# Tuning a minibinder against an antibiotic biosynthesis monooxygenase

The target is an antibiotic biosynthesis monooxygenase from Flavobacteriaceae.

Target sequence: MEIMVKFELLAQERQSEKIKHFFEKILQDTRNFNGCNTAQVSRLREEPNKIVLIEYWKSNEHFQKYLNWRKEIGDFDTLGSMLKEDPNIQIYEVVTTA

Starting binder: NNRNEVTEEQLELIERNARIAKKNGFSKFQIESIFRLAKPGASPEQIARYEALAERLAASDDEDEKRRIASEILDLFLEIAEDIRRRLQ

Structure prediction before any mutation:
């Protein structure tokens, strides 16, 4: 079942631009990973330390394999080092595609 | 994949974010993330010191005690980073 994954991130002070550059470097690999349909990162216009990443995956299994790979290569820890709060990661089932 | 070394870029992230976290506040997630970046350059004794401090942090219900323990952890990260820099010279 297709899923949407939402990451809500709060950047540590002075880290928002580093996080932007980080995602610019890695998101094409996300989009090319087996089972990824789309991935987009956005910042709240008035508070750029508040960052949302929205990803669509063919299944939770595909997403979990991708996330494990990011953890194994250190990218998840690189991101985490720049965050002030725990990331909020929520997985939604896609109920309509119209 | 070179998870056996801490790169210069990772070292800068460790140092910067340990200092910012001490000054501006932290989360357990950030601390754990910084440790995992620093761990390849840490001695077995430094790893054991981190694990003991992290266990005490997780067990504490006192916010002032948590802040003191976290500050010790963040100082340990800076110590590890300094050791790594000496090896790079």
């Amino acid at each position: 079942m297709e899923i949407m994954v939402k990451f809500e991130l709060l950047a540590q002070e002075r880290q928002s631009e580093k996080i932007k550059h980080f995602f610019e470097k890695i998101l094409q690999d996300t989009r090319n990973f087996n089972g990824c349909n789309t991935a987009q990162v956005s910042r709240l216009r008035e508070e750029p330390n508040k960052i949302v990443l929205i990803e669509y995956w063919k299944s939770n299994e595909h997403f979990q394999k991708y996330l494990n790979w990011r953890k194994e290569i250190g990218d998840f820890d690189t991101l985490g080092s720049m965050l002030k709060e725990d990331p909020n990661i929520q997985i939604y089932e896609v109920v309509t595609t119209a | 994949n070179n998870r056996n070394e801490v790169t210069e870029e990772q070292l800068e992230l460790i140092e910067r974010n340990a200092r910012i976290a001490k000054k501006n506040g932290f989360s357990k997630f950030q601390i754990e993330s910084i440790f995992r970046l620093a761990k390849p350059g840490a001695s077995p004794e430094q790893i054991a010191r981190y694990e003991a401090l992290a266990e005490r942090l997780a067990a504490s219900d006192d916010e002032d005690e948590k802040r003191r323990i976290a500050s010790e952890i963040l100082d340990l990260f800076l110590e590890i980073a300094e050791d790594i820099r000496r090896r790079l010279q």

All structures and binding changes here are computational predictions rather than measurements.

## The binder's N-terminus and first two helices

The first step pairs I20L in helix 1 with I34M in helix 2, and this variant is predicted to engage the target more strongly than the starting design. Binder Ile20 lies against target Gln12 and Arg14, whereas leucine keeps Gln12 and trades Arg14 for Gln15. At binder position 34, both side chains rest on target Ser81, though flexible methionine may settle there more easily than branched isoleucine. This step alone cannot divide the credit. Both mutations carry forward into the reference, the best design so far.

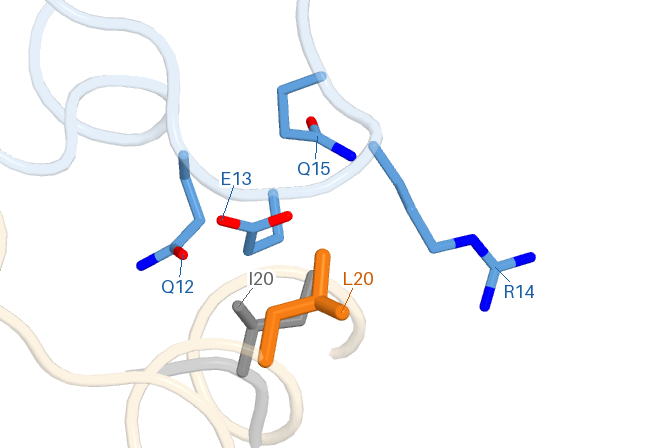
I20L beside target Gln12, Glu13, Arg14 and Gln15, with the old side chain in gray, the new one in orange and target residues in blue. Dashes in these pictures mark polar contacts in a single prediction; the text counts only contacts that most of the models share.

Combining R3Y in the N-terminal loop with R36H in helix 2 likely disfavors complex formation by a wide margin. In the reference, binder Arg3 hydrogen-bonds to the backbone of target Glu72 and touches Ile73 beside it, while binder Arg36 forms a salt bridge with target Asp77. The variant cannot be placed reliably on the target. A short, mostly neutral histidine is a poor partner for aspartate, but either mutation could be responsible.

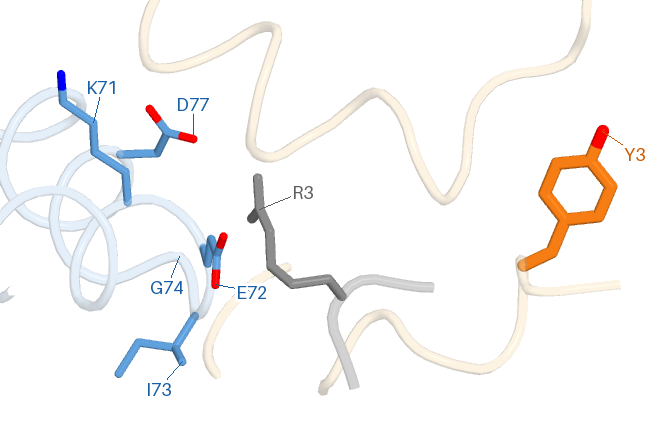
R3Y laid onto the earlier design's pose, near target Glu72, Ile73 and Asp77.

Introducing E9S in helix 1 is expected to lower binding sharply. Binder Glu9 makes a salt bridge with target Lys25, and serine has neither the charge nor the reach to replace it. That loss may be part of why no convincing complex emerges.

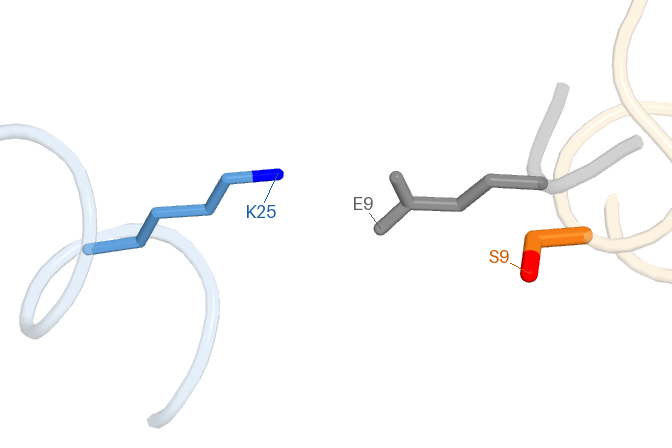
E9S overlaid on the earlier pose, with target Lys25.

The S33N variant, altered in helix 2, is modelled as binding far less strongly than the reference. Binder Ser33 nestles against target Asp77 and Gly80. Because glycine has no side chain, a partner can come very close to the backbone there, probably leaving little room for asparagine. Crowding remains an inference, since the variant's position on the target is uncertain.

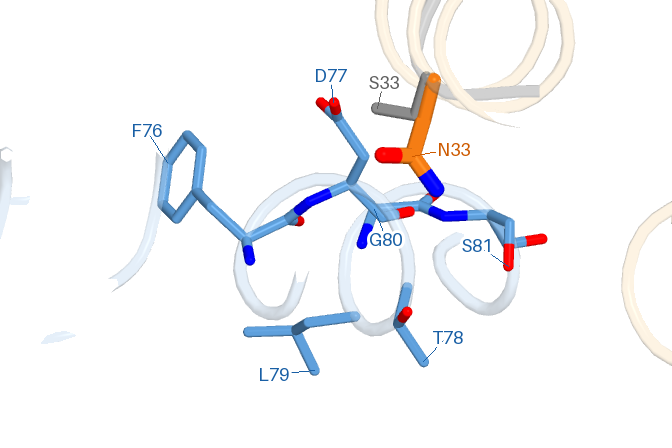
S33N overlaid on the earlier pose, along target Phe76 through Ser81.

N24R in helix 1, together with S33M in helix 2, likely makes complex formation much less favorable. Binder Asn24 normally touches target Glu13 and has a backbone hydrogen bond to target Lys84, while binder Ser33 sits by target Asp77 and Gly80. Arginine might seem a good match for the nearby glutamate, yet the pair yields no dependable bound structure. Methionine could be too bulky at position 33, although its effect is not separated from that of N24R.

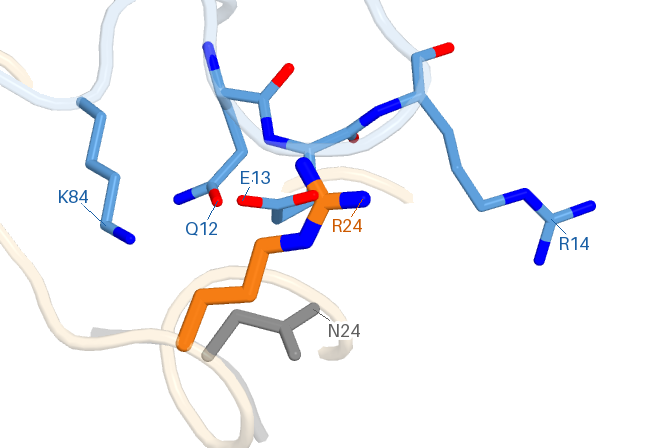
N24R laid onto the earlier pose, with target Gln12, Glu13, Arg14 and Lys84.

## Helix 4 and the middle of helix 1

Introducing D83E in helix 4 is predicted to leave binding about where it was. Neither binder Asp83 nor the glutamate replacing it makes lasting contact with the target, and the charge is unchanged, so the interface has little reason to respond. The reference keeps aspartate.

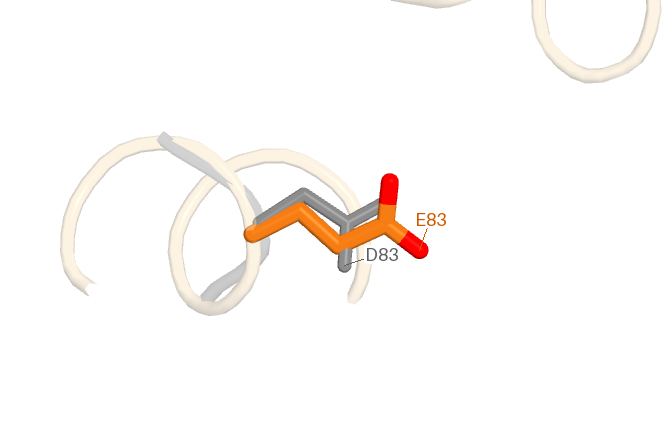
D83E on the binder, with no target residue near enough to draw.

With R16L in helix 1, the binder is predicted to engage the target more strongly than the reference does. Binder Arg16 holds its positive charge close to that of target Lys18. Leucine only grazes target Arg14, Gln15 and Lys18, so the gain probably comes from relieving repulsion more than from new packing. A mutation can help simply by taking something unfavorable away. R16L joins the reference.

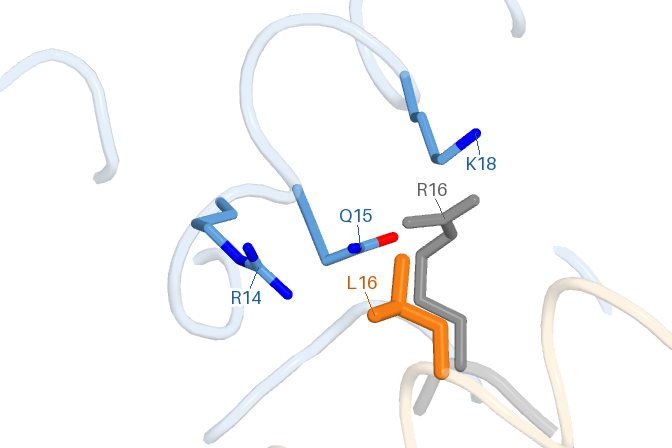
R16L beside target Arg14, Gln15 and Lys18.

## The connecting loop and its flanking helices

S27M, in the loop between helices 1 and 2, likely disfavors complex formation severely. Binder Ser27 shares a backbone-to-backbone hydrogen bond with target Lys84 and leans on target Glu85. With methionine, the model finds no trustworthy arrangement. Even a backbone bond can depend on the side chain, and a long one may keep the chains from approaching closely enough.

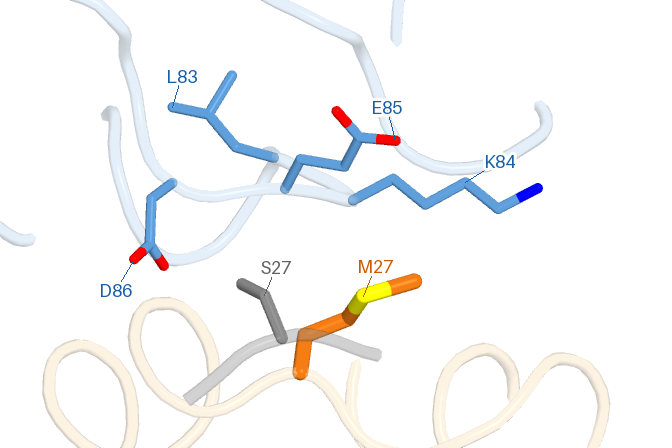
S27M beside target Leu83, Lys84, Glu85 and Asp86.

Introducing L20I, which restores the starting residue in helix 1, is expected to leave binding essentially intact. The side chain stays on target Gln12 and switches from target Gln15 back to Arg14. Elsewhere, binder Arg3 gains contact with target Gly74 and a salt bridge with target Asp77, without a clear net benefit. The two isomers look interchangeable in this background, which points to I34M as the likelier source of the first step's gain. Leu20 stays.

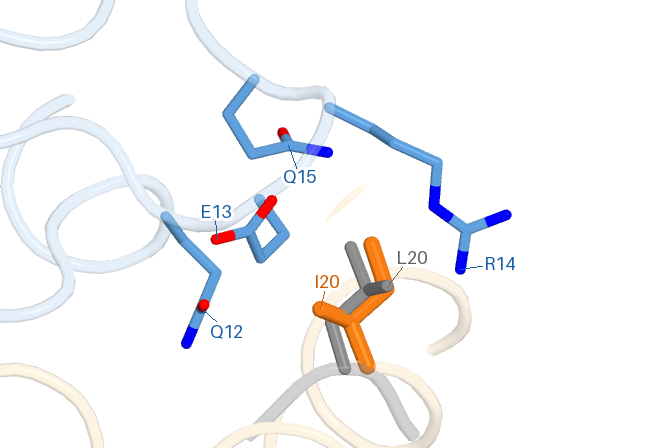
L20I with target Gln12, Glu13, Arg14 and Gln15.

The F29N variant, changed early in helix 2, is computed to bind much more weakly than the reference. The ring of binder Phe29 fits among target Phe76, Gly80, Asp86 and Pro87, where aromatic and proline rings offer it nonpolar surface. Small, polar asparagine presumably cannot cover that patch, and the variant has no well-defined placement.

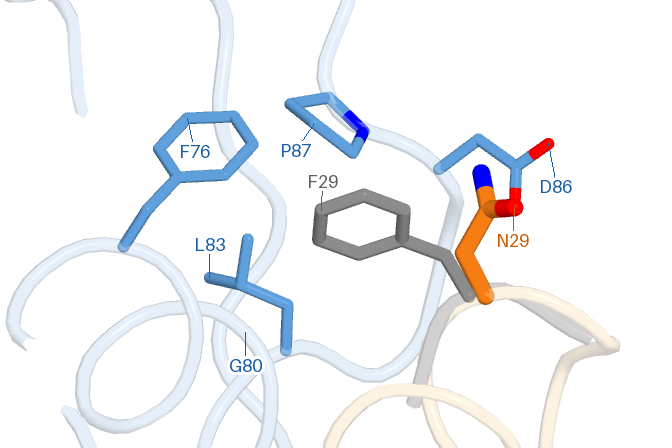
F29N laid onto the earlier pose, among target Phe76, Gly80, Asp86 and Pro87.

L16F in helix 1 likely disfavors complex formation. Where binder Leu16 merely brushes the target, phenylalanine presses against target Gln15, but the backbone hydrogen bond between binder Ser27 and target Lys84 disappears. The larger ring may nudge the binder out of position, buying a local contact at the expense of the loop. The reference retains leucine.

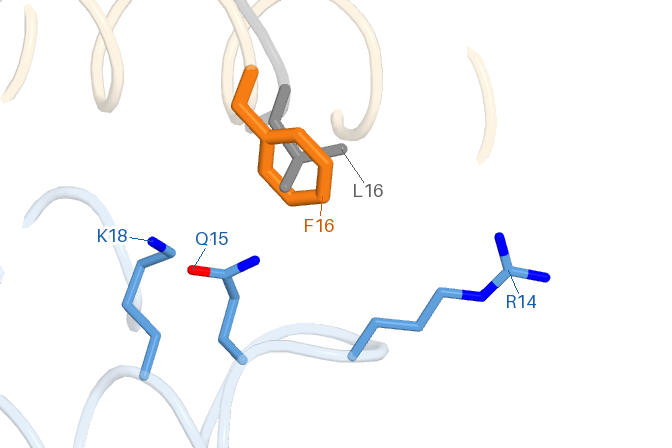
L16F beside target Arg14, Gln15 and Lys18.

Introducing L20Q in helix 1 and G25H in the loop is predicted to lower binding greatly. Glutamine only skims target Gln12, Glu13 and Gln15, giving up the firmer packing of binder Leu20. Histidine preserves the backbone hydrogen bond from binder position 25 to target Gln12 and adds contact with target Lys84. However, binder Asn24 and Ser27 both lose their backbone bonds to that lysine. Binder Asn17 also stops packing against target Gln15 and gains a hydrogen bond to the backbone of target Ser81. The disturbed loop may explain the drop, but neither mutation can be singled out.

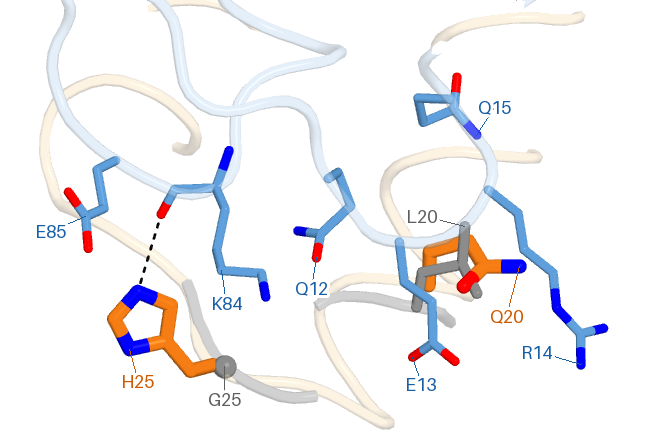
L20Q and G25H with target Gln12 through Gln15, Lys84 and Glu85.

The N24Q variant, at the end of helix 1, is predicted to hold the target less strongly than the reference. Like binder Asn24, glutamine touches target Glu13, but the backbone hydrogen bond to target Lys84 is gone. Both side chains are amides, so the extra length is the probable cause.

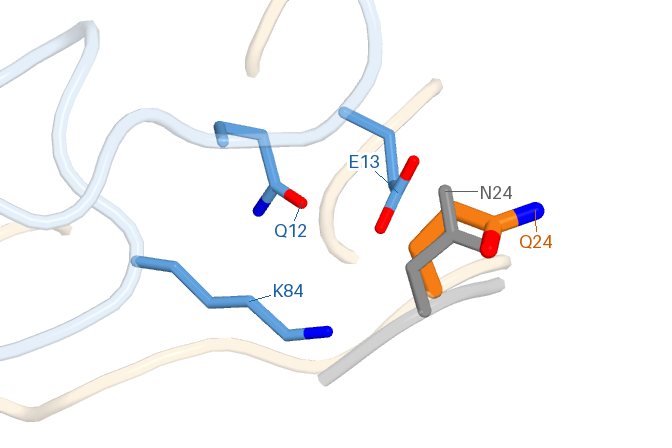
N24Q beside target Gln12, Glu13 and Lys84.

## Along the faces of helices 1 and 2

S33D and R36K, both in helix 2, likely work heavily against complex formation. In the reference, binder Ser33 and Arg36 both meet target Asp77, the arginine through a salt bridge. The variant sits on the target differently: binder Asp33 just reaches target Asn68, and binder Lys36 has no consistent partner. Repulsion between the new aspartate and target Asp77 is plausible, though lysine may also fail to reproduce arginine's geometry.

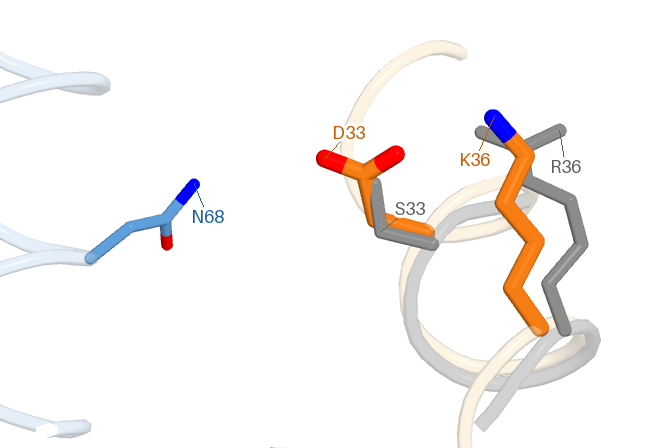
S33D and R36K with target Asn68, the old binder laid onto the new pose.

Introducing N17L in helix 1 with L37K in helix 2 is expected to weaken binding substantially. Binder Asn17 hydrogen-bonds to target Gln15 and touches target Ser81, while binder Leu37 lies across target Asp77 and Thr78. Leucine's side chain cannot form that hydrogen bond, and lysine puts a charge where a compact nonpolar group sat. Either could explain why no reliable complex is found, despite the nearby aspartate.

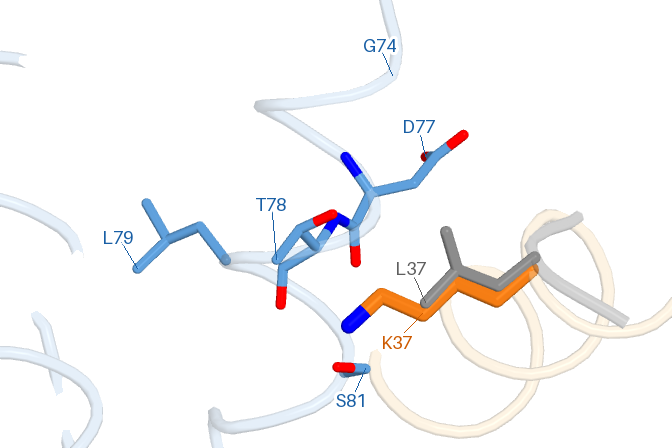
L37K overlaid on the earlier pose, near target Asp77, Thr78 and Ser81.

The M34Q variant, in helix 2, is modelled as engaging the target far more weakly than the reference. Binder Met34 rests on target Ser81, and with glutamine the binding arrangement becomes uncertain. Glutamine is similar in length but polar, while nonpolar isoleucine also makes this contact. The position therefore seems to need hydrophobic character, although the serine contact alone does not explain so large a loss.

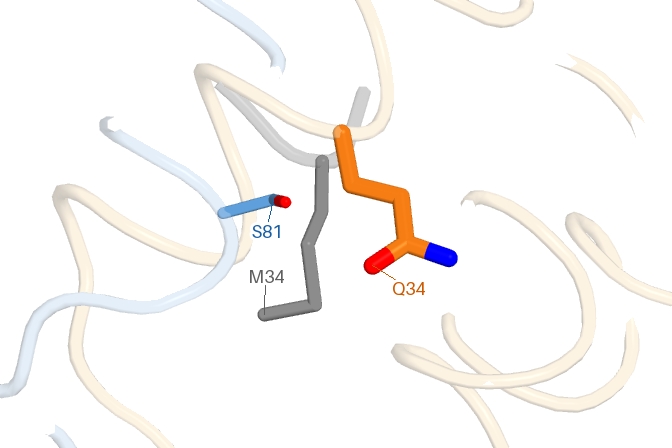
M34Q beside target Ser81.

E9I in helix 1 likely makes complex formation less favorable. The salt bridge from binder Glu9 to target Lys25 gives way to a glancing contact. Serine and isoleucine both fall short of glutamate, suggesting that the charge pair matters. Isoleucine costs less, perhaps because it retains some bulk, but the contacts do not settle that.

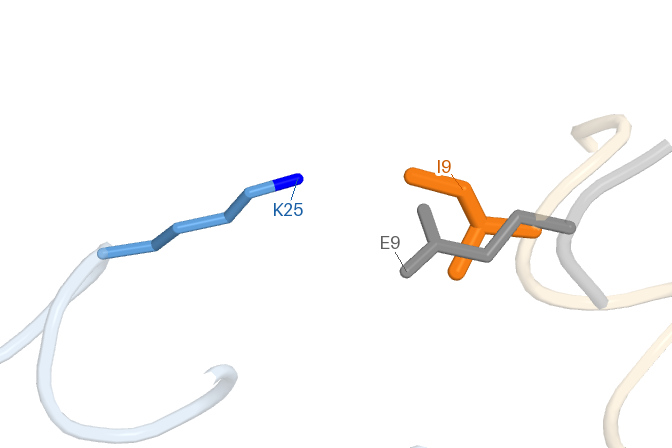
E9I beside target Lys25.

## What the target wants across the interface

The best design overall carries R16L, I20L and I34M. It is predicted to bind far better than the start, with a confidently modelled interface.

Final binder: NNRNEVTEEQLELIELNARLAKKNGFSKFQIESMFRLAKPGASPEQIARYEALAERLAASDDEDEKRRIASEILDLFLEIAEDIRRRLQ

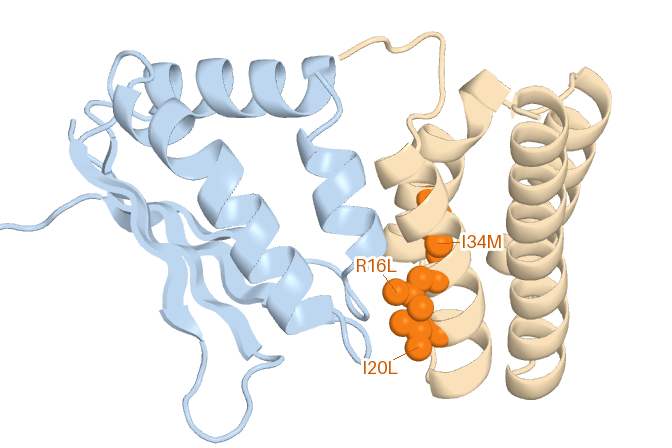
The whole final complex, with the target in pale blue, the binder in pale orange and side chains that differ from the start as orange spheres.

On binder helix 1, the predictions favor glutamate at position 9, opposite target Lys25. At position 16, near target Lys18, they prefer neutral leucine to either positive arginine or bulky phenylalanine. Position 20 accepts leucine or isoleucine. Binder Leu13 against target Met82 and binder Asn17 against target Gln15 also belong to this face, though neither is tested alone.

Around the loop, the predictions favor keeping the binder's compact Asn24, Gly25 and Ser27, with their backbone hydrogen bonds to target Gln12 and Lys84. Every larger replacement tried here fares worse, although Gly25 is changed only in a pair.

On binder helix 2, they favor aromatic Phe29 in the patch by target Phe76 and Pro87, small Ser33 against target Gly80, and nonpolar Met34 on target Ser81. Binder Gln30 hydrogen-bonds to target Gln12 and Ser81, and binder Arg36 and Leu37 meet target Asp77, but their individual contributions are not isolated.

The changes to avoid, on these predictions, are added bulk where the chains run close, polar replacements for the binder's Phe29 or Met34, and charges placed next to like charges on the target.